# An antibody Fv against PC4 from Marinitoga

A tyrosine on one of the target's strands stood out at this site, with residues from both antibody chains gathered around it and two glutamates just before it in the sequence. The target was Transcriptional Coactivator p15 (PC4) from Marinitoga, possibly a single domain of that protein. All structures and outcomes described here were computed, not measured.

Target sequence: MKEFDKNTREKVRIFIEEYAGKQLLHIRVFYQDLDGEWKPTKKGISLRLELAEKVLRGALDELKAGV

Starting Fv: VH: EVKLVESGGGLVQPGGSLSLSCAASGFTFKKYSMTWVRQPPGKALEWLALIRSKSKGETTEYSASVKGRFTISRDNSQSILYLQMNALRAEDSATYYCTRLFEHFGLSAYWGQGTTLTVSS VL: DIQMTQSPASLSVSVGETVTITCRATKNIIDSLAWYQQKQGRSPQLLVYAAEILVDGVPSRFSGSGSGTQFSLRINSLQSEDFGNYYCQHNHNKRITFGGGTKLEIK

Predicted structure:
């Protein structure tokens, strides 16, 4: 799992979660509640691994083109 | 294939004790937090206890209804989840399920078939 | 502790109708909510997690929505195999709570 600070109450987490023999890549905002626990939000995407690789390569290509 | 199999249910007198077990297979058991959930006949599901994964220190949480009477534990070498139940009452009569949580979402992902406890004089 | 109020407690509907089941939390639980289907004599099965992520293999007529304190499970174009009990679950503050359940009966 990879984790990046977005602001004082939000983090971006990148992880793979398995269910029913299938794996999804999640890129998702987590929010810190008042008790300090990090909870998933609906802000994010969940991709099958084969699509995730294509999407991530595309995202890197867009970053390089925009810089 | 993820599989969870509960056992140890039966008939117990009020005030008695019983230990439930849940045999886990098809996944790396120590990697996941586990819970016990019960369901009295014809009634709603009730969460009882949680034990965290090895990497999260195997710390435990209990519902108020069972705290002090029930103890959740795990044997990561045998891939077995336990529930020790003491001071049993009639309202503890239920089907008991073990569940495996998601690694990152923390919600019950897999359920066993259940084992039934009846507390009766 | 956080309590979940699930409604309706029971619902009798015809095949082909659209059904909405709701869960309300007494405190903000963000999106930490799952929906389960339990058919008679069986253990619960996961339908939706993180409020709106549909489990692979669950028919697309099921959808979850909501955030914070109010959540819904919607079943479009109800099928005969959809009858049974439905439960919401949350995990907040290291505690897990279920809603009271909804019995969905086919008219």
């Amino acid at each position: 799992m990879k984790e990046f600070d977005k602001n004082t109450r939000e983090k971006v987490r990148i992880f793979i979660e398995e269910y029913a023999g299938k794996q999804l890549l999640h890129i998702r905002v987590f929010y810190q509640d008042l008790d300090g626990e990090w909870k998933p939000t609906k802000k994010g995407i969940s991709l099958r691994l084969e699509l995730a690789e294509k999407v991530l390569r595309g995202a890197l290509d867009e970053l390089k083109a925009g810089v | 294939e993820v599989k969870l199999v509960e056992s140890g249910g039966g008939l117990v007198q009020p005030g008695g004790s019983l230990s439930l077990s849940c045999a886990a297979s098809g996944f790396t058991f120590k990697k996941y937090s586990m819970t016990w959930v019960r369901q009295p006949p014809g009634k709603a599901l009730e969460w009882l206890a949680l034990i965290r994964s090895k990497s999260k220190g195997e710390t435990t949480e209990y519902s108020a209804s069972v705290k002090g009477r029930f103890t959740i534990s795990r044997d990561n070498s045998q891939s077995i989840l336990y529930l020790q139940m003491n001071a049993l009452r009639a309202e503890d009569s239920a089907t008991y399920y073990c569940t495996r949580l998601f690694e990152h979402f923390g919600l019950s992902a897999y359920w066993g078939q259940g084992t039934t406890l009846t507390v009766s004089s | 502790d956080i309590q979940m109020t699930q409604s309706p407690a029971s619902l009798s509907v015809s095949v082909g109708e659209t059904v909405t089941i709701t869960c309300r939390a007494t405190k903000n639980i963000i999106d930490s909510l799952a929906w389960y289907q339990q058919k008679q004599g069986r253990s619960p099965q996961l339908l939706v997690y993180a409020a709106e992520i549909l489990v692979d293999g669950v028919p697309s007529r099921f959808s979850g929505s909501g955030s914070g304190t109010q959540f819904s499970l919607r079943i479009n174009s109800l099928q005969s195999e959809d009858f049974g009990n439905y439960y919401c679950q949350h995990n907040h503050n290291k505690r897990i709570t279920f809603g009271g359940g909804t019995k969905l009966e086919i008219k």

HC and LC mark the antibody's heavy and light chains, each numbered sequentially, and residues without either label belong to the target. Each design was made from, and compared with, the best one so far, called the working design.

At the start, that tyrosine, Tyr19, lay against HC Phe102, Ala109 and Tyr110 and LC Leu46 and Val55. CDR-H3 ran along the same strand, hydrogen bonding to Glu17 through its backbone and pairing HC Arg100 with Glu18. The light chain also reached Lys22 and the stretch from Tyr31 to Lys42.

## CDR-H3 and the strand surface

The first design combined HC Phe105 to Pro with LC Ile30 to Leu and was a far poorer predicted binder. HC Phe105 had rested on Phe15, Glu17, His26, Arg28 and Pro40, and LC Ile30 on Tyr31, Lys39 and Thr41. The variant could not be placed reliably on the target. Proline restricts the backbone and covers less surface, which may have disturbed CDR-H3, but either change could have contributed.

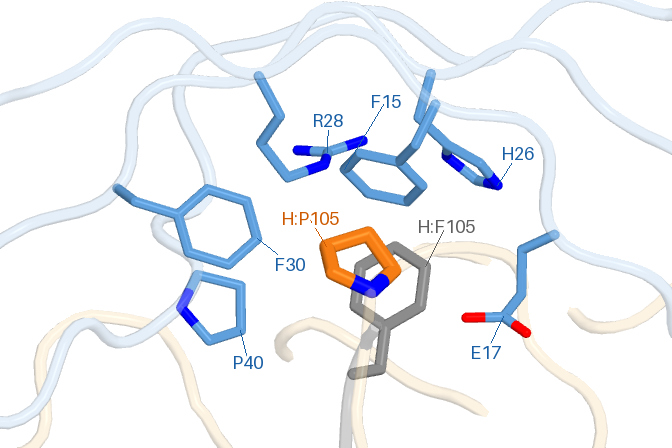
HC Phe105 to Pro, laid onto the earlier pose, with the old side chain gray, the new one orange, and target residues including Phe15, His26 and Pro40 blue. In every panel, a dashed line is a polar contact in that particular model; a bond that most other predictions lack is treated as absent in the text.

With HC Phe105 to Asp alone, predicted binding was reduced. Again no dependable binding geometry emerged. A short carboxylate would probably be a poor substitute for a ring lying on Phe15 and Pro40, especially beside the acidic Glu17.

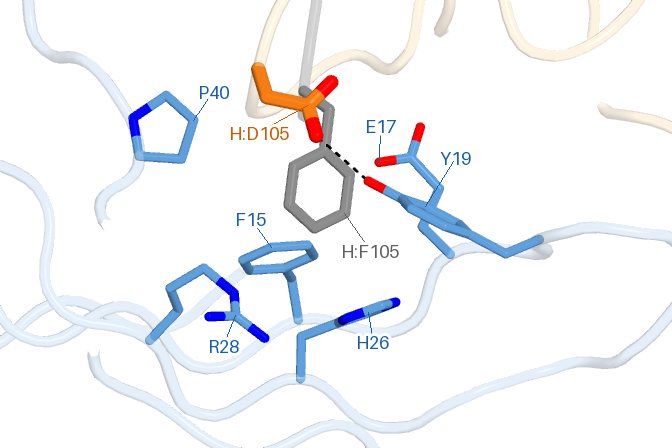
HC Phe105 to Asp, shown with Phe15, Glu17, His26, Arg28 and Pro40.

## The light chain's contact surface

Changing LC Val55 to Ala, in CDR-L2, improved the modelled interface. Alanine still touched Tyr19, as valine had. Elsewhere, LC Ile53 came against Arg28, while the backbone hydrogen bond from HC Ala109 to Tyr19 disappeared. The smaller side chain may have let the surfaces settle differently around the tyrosine. This became the working design.

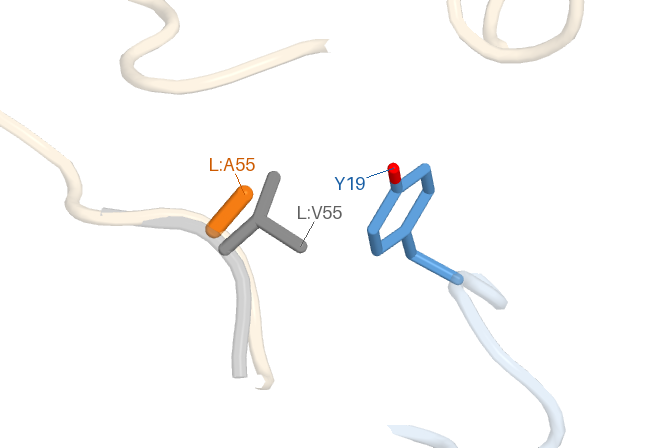
LC Val55 to Ala beside Tyr19.

LC Ile30 to Leu, LC Ser32 to Gly and LC Lys94 to Phe were made together, and computed binding went down sharply. Leucine kept the contact with Tyr31 but lost Thr41. LC Ser32 had only grazed Lys39 and Pro40, and LC Lys94 Glu37, and neither replacement held a contact. LC His90 gained a hydrogen bond to Lys39 and LC His92 met Asp35, but the LC Asn91 backbone bond to Lys39 and the LC Ile53 contact with Arg28 were lost. LC Leu30 had now appeared in two much poorer predicted binders, though never alone, so its role remained uncertain.

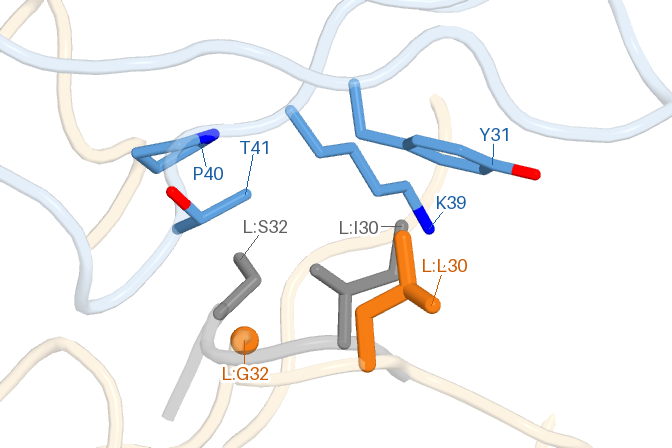
LC Ile30 to Leu and LC Ser32 to Gly, with Tyr31, Lys39, Pro40 and Thr41.

The framework change LC Tyr49 to Asp was predicted to be tolerated. The tyrosine had just brushed Leu24 and His26, and aspartate made no lasting contact. Tyr31 picked up hydrogen bonds from the LC Ile29 backbone, LC Ser32 and LC His92, while LC Ile30 left Thr41. This rearrangement brought no net gain, and the change was not kept.

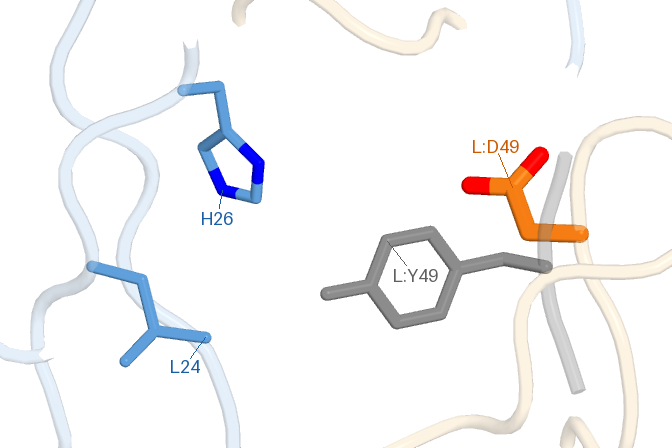
LC Tyr49 to Asp near Leu24 and His26.

LC Asp31 to Leu, in CDR-L1, gave a poorer predicted binder. Aspartate had lain against Thr41 and Lys42 and hydrogen bonded to the Lys42 backbone. Leucine touched both and added Pro40, but its side chain could not form that bond. HC Phe105 gained a backbone bond to Glu17, yet both it and LC Ile53 left Arg28, and LC Asn91 lost its bond to Lys39. This loop of the target seemed to prefer a polar partner to extra hydrocarbon.

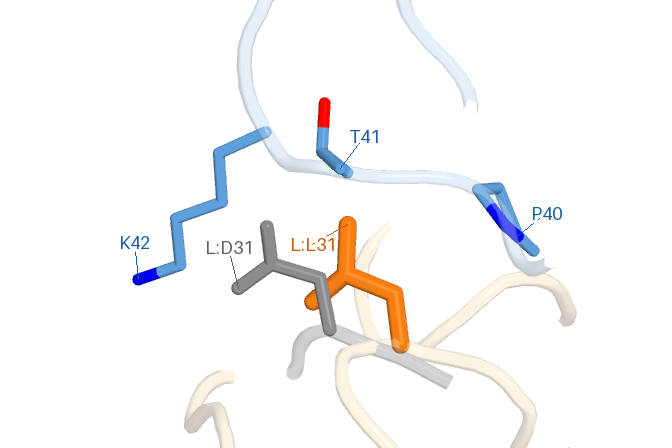
LC Asp31 to Leu against Pro40, Thr41 and Lys42.

## The strand and turn from Glu17 to Lys22

The modelled interface deteriorated when HC Tyr110 to Trp was paired with LC Asp56 to Gly. HC Tyr110 had hydrogen bonded to Glu18 and the Ala20 backbone while lying on Tyr19. Tryptophan, which has no hydroxyl, touched Glu18 and Tyr19 without those bonds. Glycine gave up the salt bridge from LC Asp56 to Lys22 and only skimmed Tyr19. Contacts from HC Phe105 to Glu17 and LC Ile53 to Arg28 also went. Both changes removed polar interactions, so the cost could not be assigned to either.

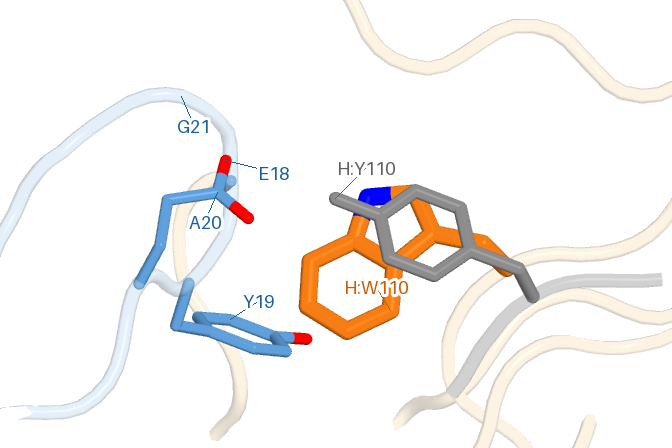
HC Tyr110 to Trp, with Glu18, Tyr19, Ala20 and Gly21.

HC Glu103 to Asn left predicted binding essentially unchanged. The glutamate had bonded to Glu17 through its backbone while holding a like charge nearby. Asparagine kept the bond and removed the charge, which suggested that the repulsion had cost little. The working design stayed as it was.

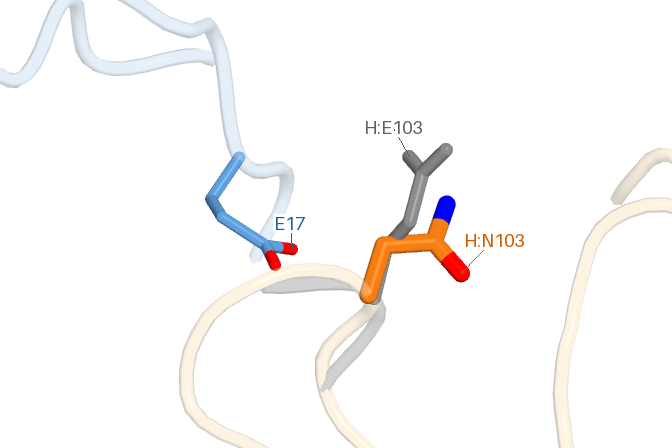
HC Glu103 to Asn next to Glu17.

At the same position, HC Glu103 to Trp was predicted to be severely damaging. The complex no longer had a well-defined arrangement, so the backbone bond to Glu17 could not be assessed. Since asparagine had been accepted, the bulky indole was a likelier cause than the loss of charge.

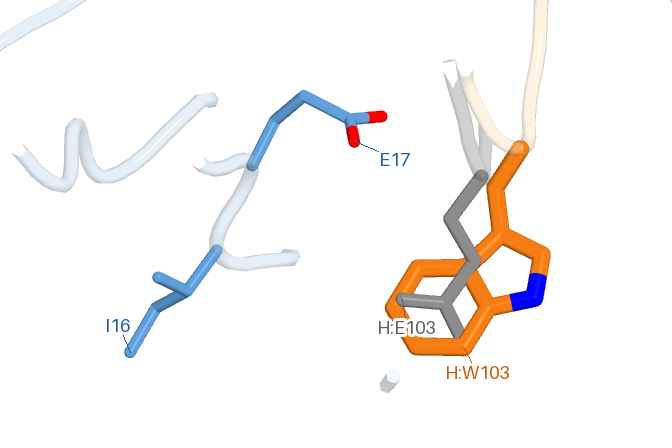
HC Glu103 to Trp, laid onto the earlier pose, with Ile16 and Glu17.

## CDR-L3 and the acidic loop

Computed binding went up with LC Asn93 to Gly. In the working design, the asparagine had been only loosely associated with Asp35, Glu37 and Lys39. Glycine made backbone hydrogen bonds to Asp33 and Lys39, perhaps because a smaller residue let CDR-L3 approach more closely. HC Arg52 also formed a salt bridge with Glu37, and new backbone bonds joined HC Phe105 to Glu17 and LC Ile29 to Tyr31, although LC Ile30 lost Thr41. The glycine was carried forward.

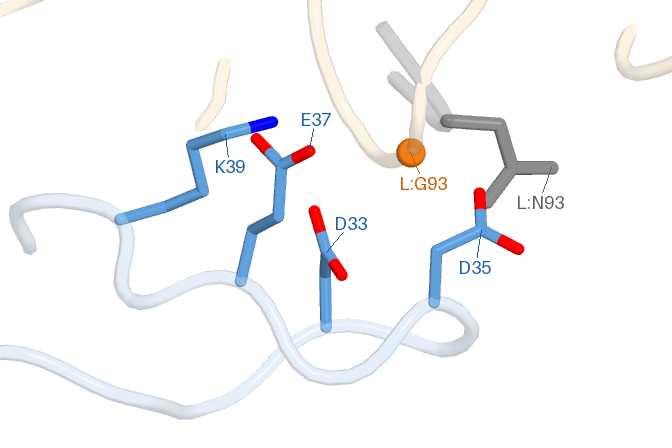
LC Asn93 to Gly, with Asp33, Asp35, Glu37 and Lys39.

## CDR-H3 and the surrounding loops

Together, HC Ser55 to Glu, HC Phe105 to Leu and LC Ile53 to Leu produced a better predicted binder. HC position 55 had no stable contact before or after. HC Leu105 stayed on Phe15, Glu17 and Pro40 but no longer reached His26 or Arg28, and the backbone bond to Glu17 dropped out. LC Leu53 traded firm contact with Arg28 for glancing ones with Arg28, Thr41 and Lys42. LC Asp31 gained a salt bridge to Lys42, while LC Leu46 left Tyr19 and LC Asp56 stopped pressing against Lys22.

No single change could be credited, but an aromatic ring was evidently not required at HC position 105 in this combination. All three changes entered the working design.

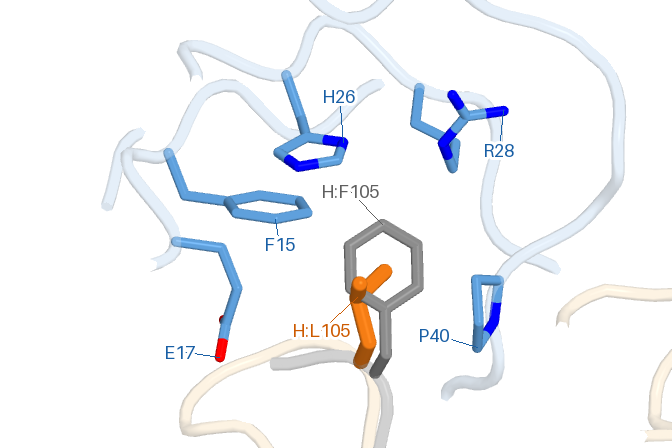
HC Phe105 to Leu, with Phe15, Glu17, His26, Arg28 and Pro40.

HC Glu103 to Lys with LC Ile96 to Trp was predicted to be advantageous. Lysine kept the backbone bond to Glu17, and neither residue at LC position 96 made steady contact with the target. LC Leu53 settled onto Arg28, and LC Gly93 lost its bond to Lys39. A flexible positive side chain might suit the neighbourhood of Glu17 better than asparagine or tryptophan, but it formed no salt bridge, and LC Trp96 might have acted indirectly. The contacts did not explain the gain. Both changes were retained.

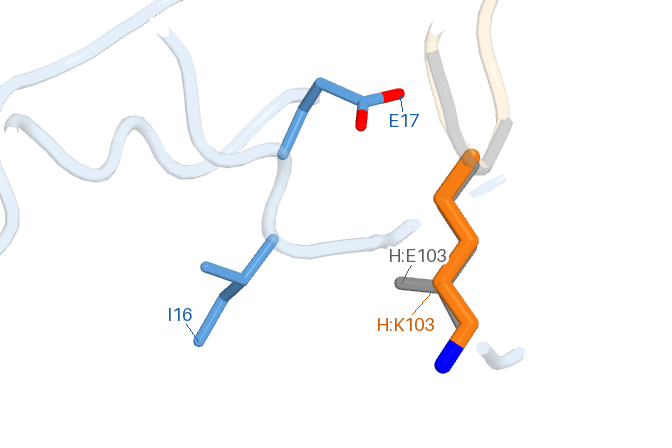
HC Glu103 to Lys beside Ile16 and Glu17.

## The surfaces at Phe15 and Tyr31

Predicted binding held level with HC His104 to Tyr plus LC Ile30 to Val. Like histidine, tyrosine lay on Met1 and Phe15 and kept the backbone bond to Glu17, though it lost the close packing with that glutamate. Valine met Tyr31 as isoleucine had. The pair was not adopted.

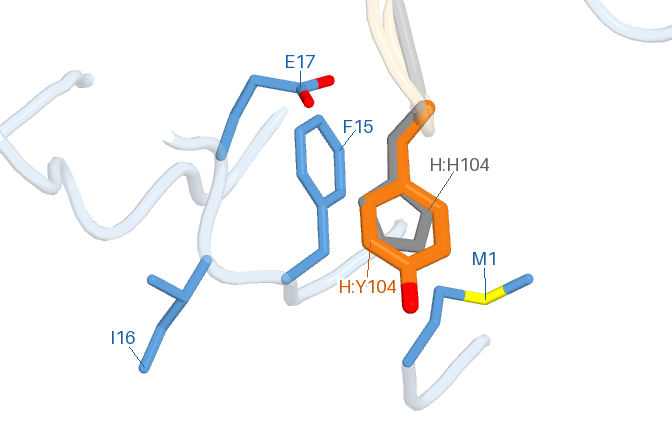
HC His104 to Tyr, with Met1, Phe15, Ile16 and Glu17.

On its own, LC Ile30 to Val was also predicted to be tolerated. The Tyr31 contact persisted, so isoleucine's extra carbon appeared dispensable. Both residues branch at the beta carbon, unlike leucine, which might matter to CDR-L1. The working design kept isoleucine.

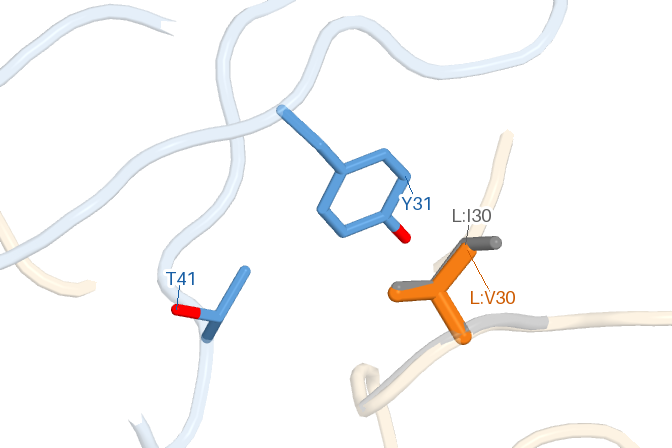
LC Ile30 to Val, with Tyr31 and Thr41.

Combining LC Ile30 to Val with LC Gly93 to Ser neither raised nor lowered computed binding appreciably. Valine again touched Tyr31. Serine exchanged glycine's backbone bond to Asp33 for contact with Leu34, and LC His92 made a backbone-to-backbone bond with Leu34. Small size, rather than glycine itself, may have been what suited LC position 93. Neither change was kept.

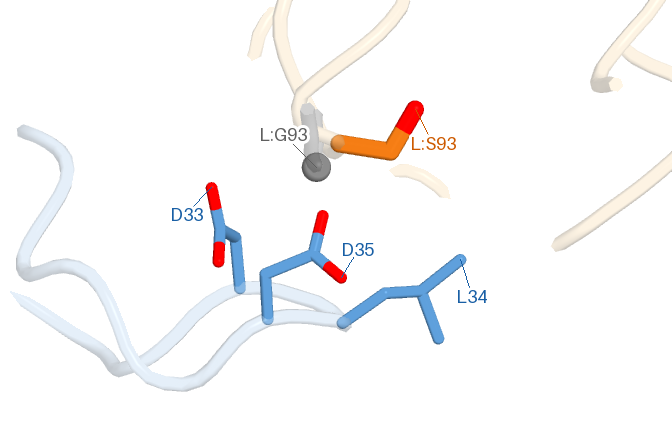
LC Gly93 to Ser, with Asp33, Leu34 and Asp35.

HC His104 to Tyr alone gave an equivalent predicted binder. It again preserved the Met1 and Phe15 contacts and the backbone bond to Glu17, while packing against Glu17 lapsed. Either ring seemed able to cover this hydrophobic patch, and histidine stayed.

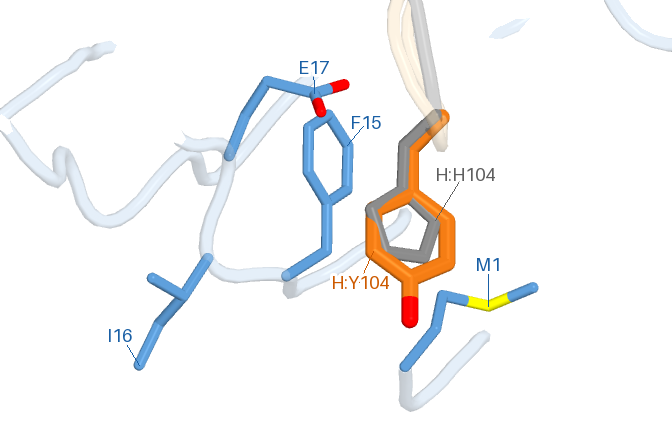
HC His104 to Tyr, shown with Met1, Phe15, Ile16 and Glu17.

## CDR-H1 and CDR-H3

After HC Lys31 to Asp, in CDR-H1, predicted binding was about the same. Neither side chain engaged the target, which probably explained why reversing the charge mattered so little. The change was set aside.

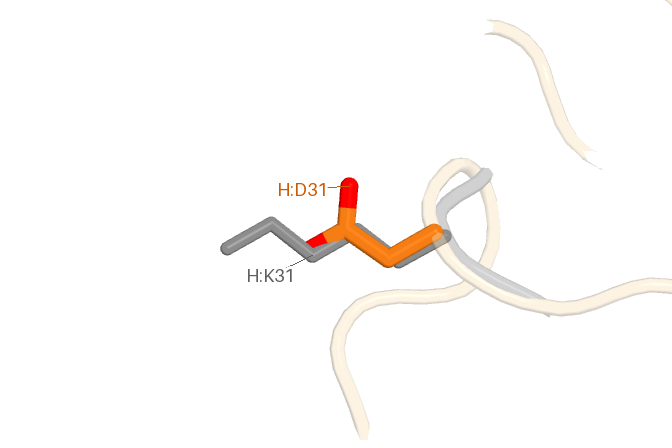
HC Lys31 to Asp, with no target residue close enough to be drawn.

HC Phe102 to Gly together with HC His104 to Tyr made the modelled interface deteriorate. The phenylalanine had covered Glu17 and Tyr19, whereas glycine scarcely reached Glu17. HC Tyr104 made the same contacts as before. Because that change had been neutral alone, the loss pointed to HC position 102, probably through the missing ring or a looser loop.

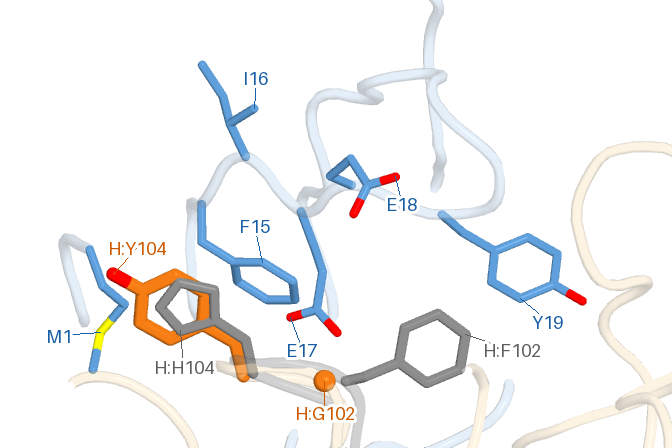
HC Phe102 to Gly and HC His104 to Tyr, with Met1, Phe15, Glu17 and Tyr19.

## The whole interface

The best design was the one that introduced HC Lys103 and LC Trp96. It also carried HC Glu55 and Leu105 and LC Leu53, Ala55 and Gly93. It was a far better predicted binder than the starting Fv, and its interface was modelled with confidence.

Final Fv: VH: EVKLVESGGGLVQPGGSLSLSCAASGFTFKKYSMTWVRQPPGKALEWLALIRSKEKGETTEYSASVKGRFTISRDNSQSILYLQMNALRAEDSATYYCTRLFKHLGLSAYWGQGTTLTVSS VL: DIQMTQSPASLSVSVGETVTITCRATKNIIDSLAWYQQKQGRSPQLLVYAAELLADGVPSRFSGSGSGTQFSLRINSLQSEDFGNYYCQHNHGKRWTFGGGTKLEIK

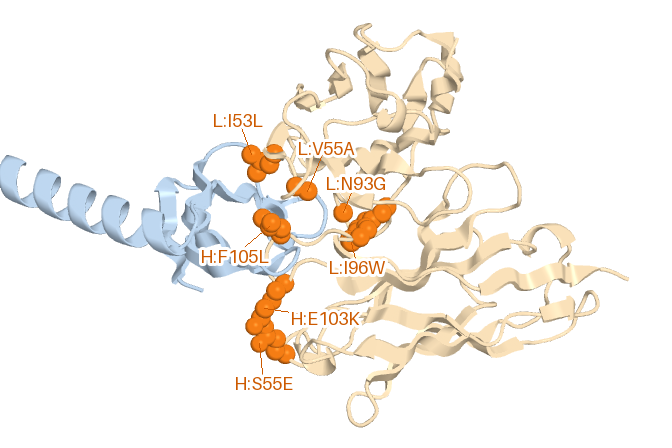
The final complex, with the target pale blue, the binder pale orange, and side chains that differ from the start as orange spheres.

The predictions favored a CDR-H3 that followed the target's strand from Phe15 to Tyr19, with backbone bonds to Glu17 from HC positions 103 to 105. The side chains that suited it were phenylalanine at HC 102 against Tyr19, histidine or tyrosine at HC 104 over Met1 and Phe15, and leucine or phenylalanine at HC 105 against Phe15 and Pro40. HC 103 accepted polar or charged residues, with lysine in the best design. HC Arg100 and Tyr110 supplied polar partners for Glu18, and HC Arg52 for Glu37.

On the light chain, the predictions favored small residues at LC 55 beside Tyr19 and at LC 93 beside the loop around Leu34. Isoleucine or valine at LC 30 suited Tyr31, and aspartates at LC 31 and 56 matched Lys42 and Lys22.

They argued against aspartate at HC 105, tryptophan at HC 103, glycine at HC 102 and leucine at LC 31. HC Pro105, HC Trp110, LC Leu30, LC Gly32, LC Gly56 and LC Phe94 appeared only in combinations that lowered predicted binding, so they warranted caution without being individually implicated.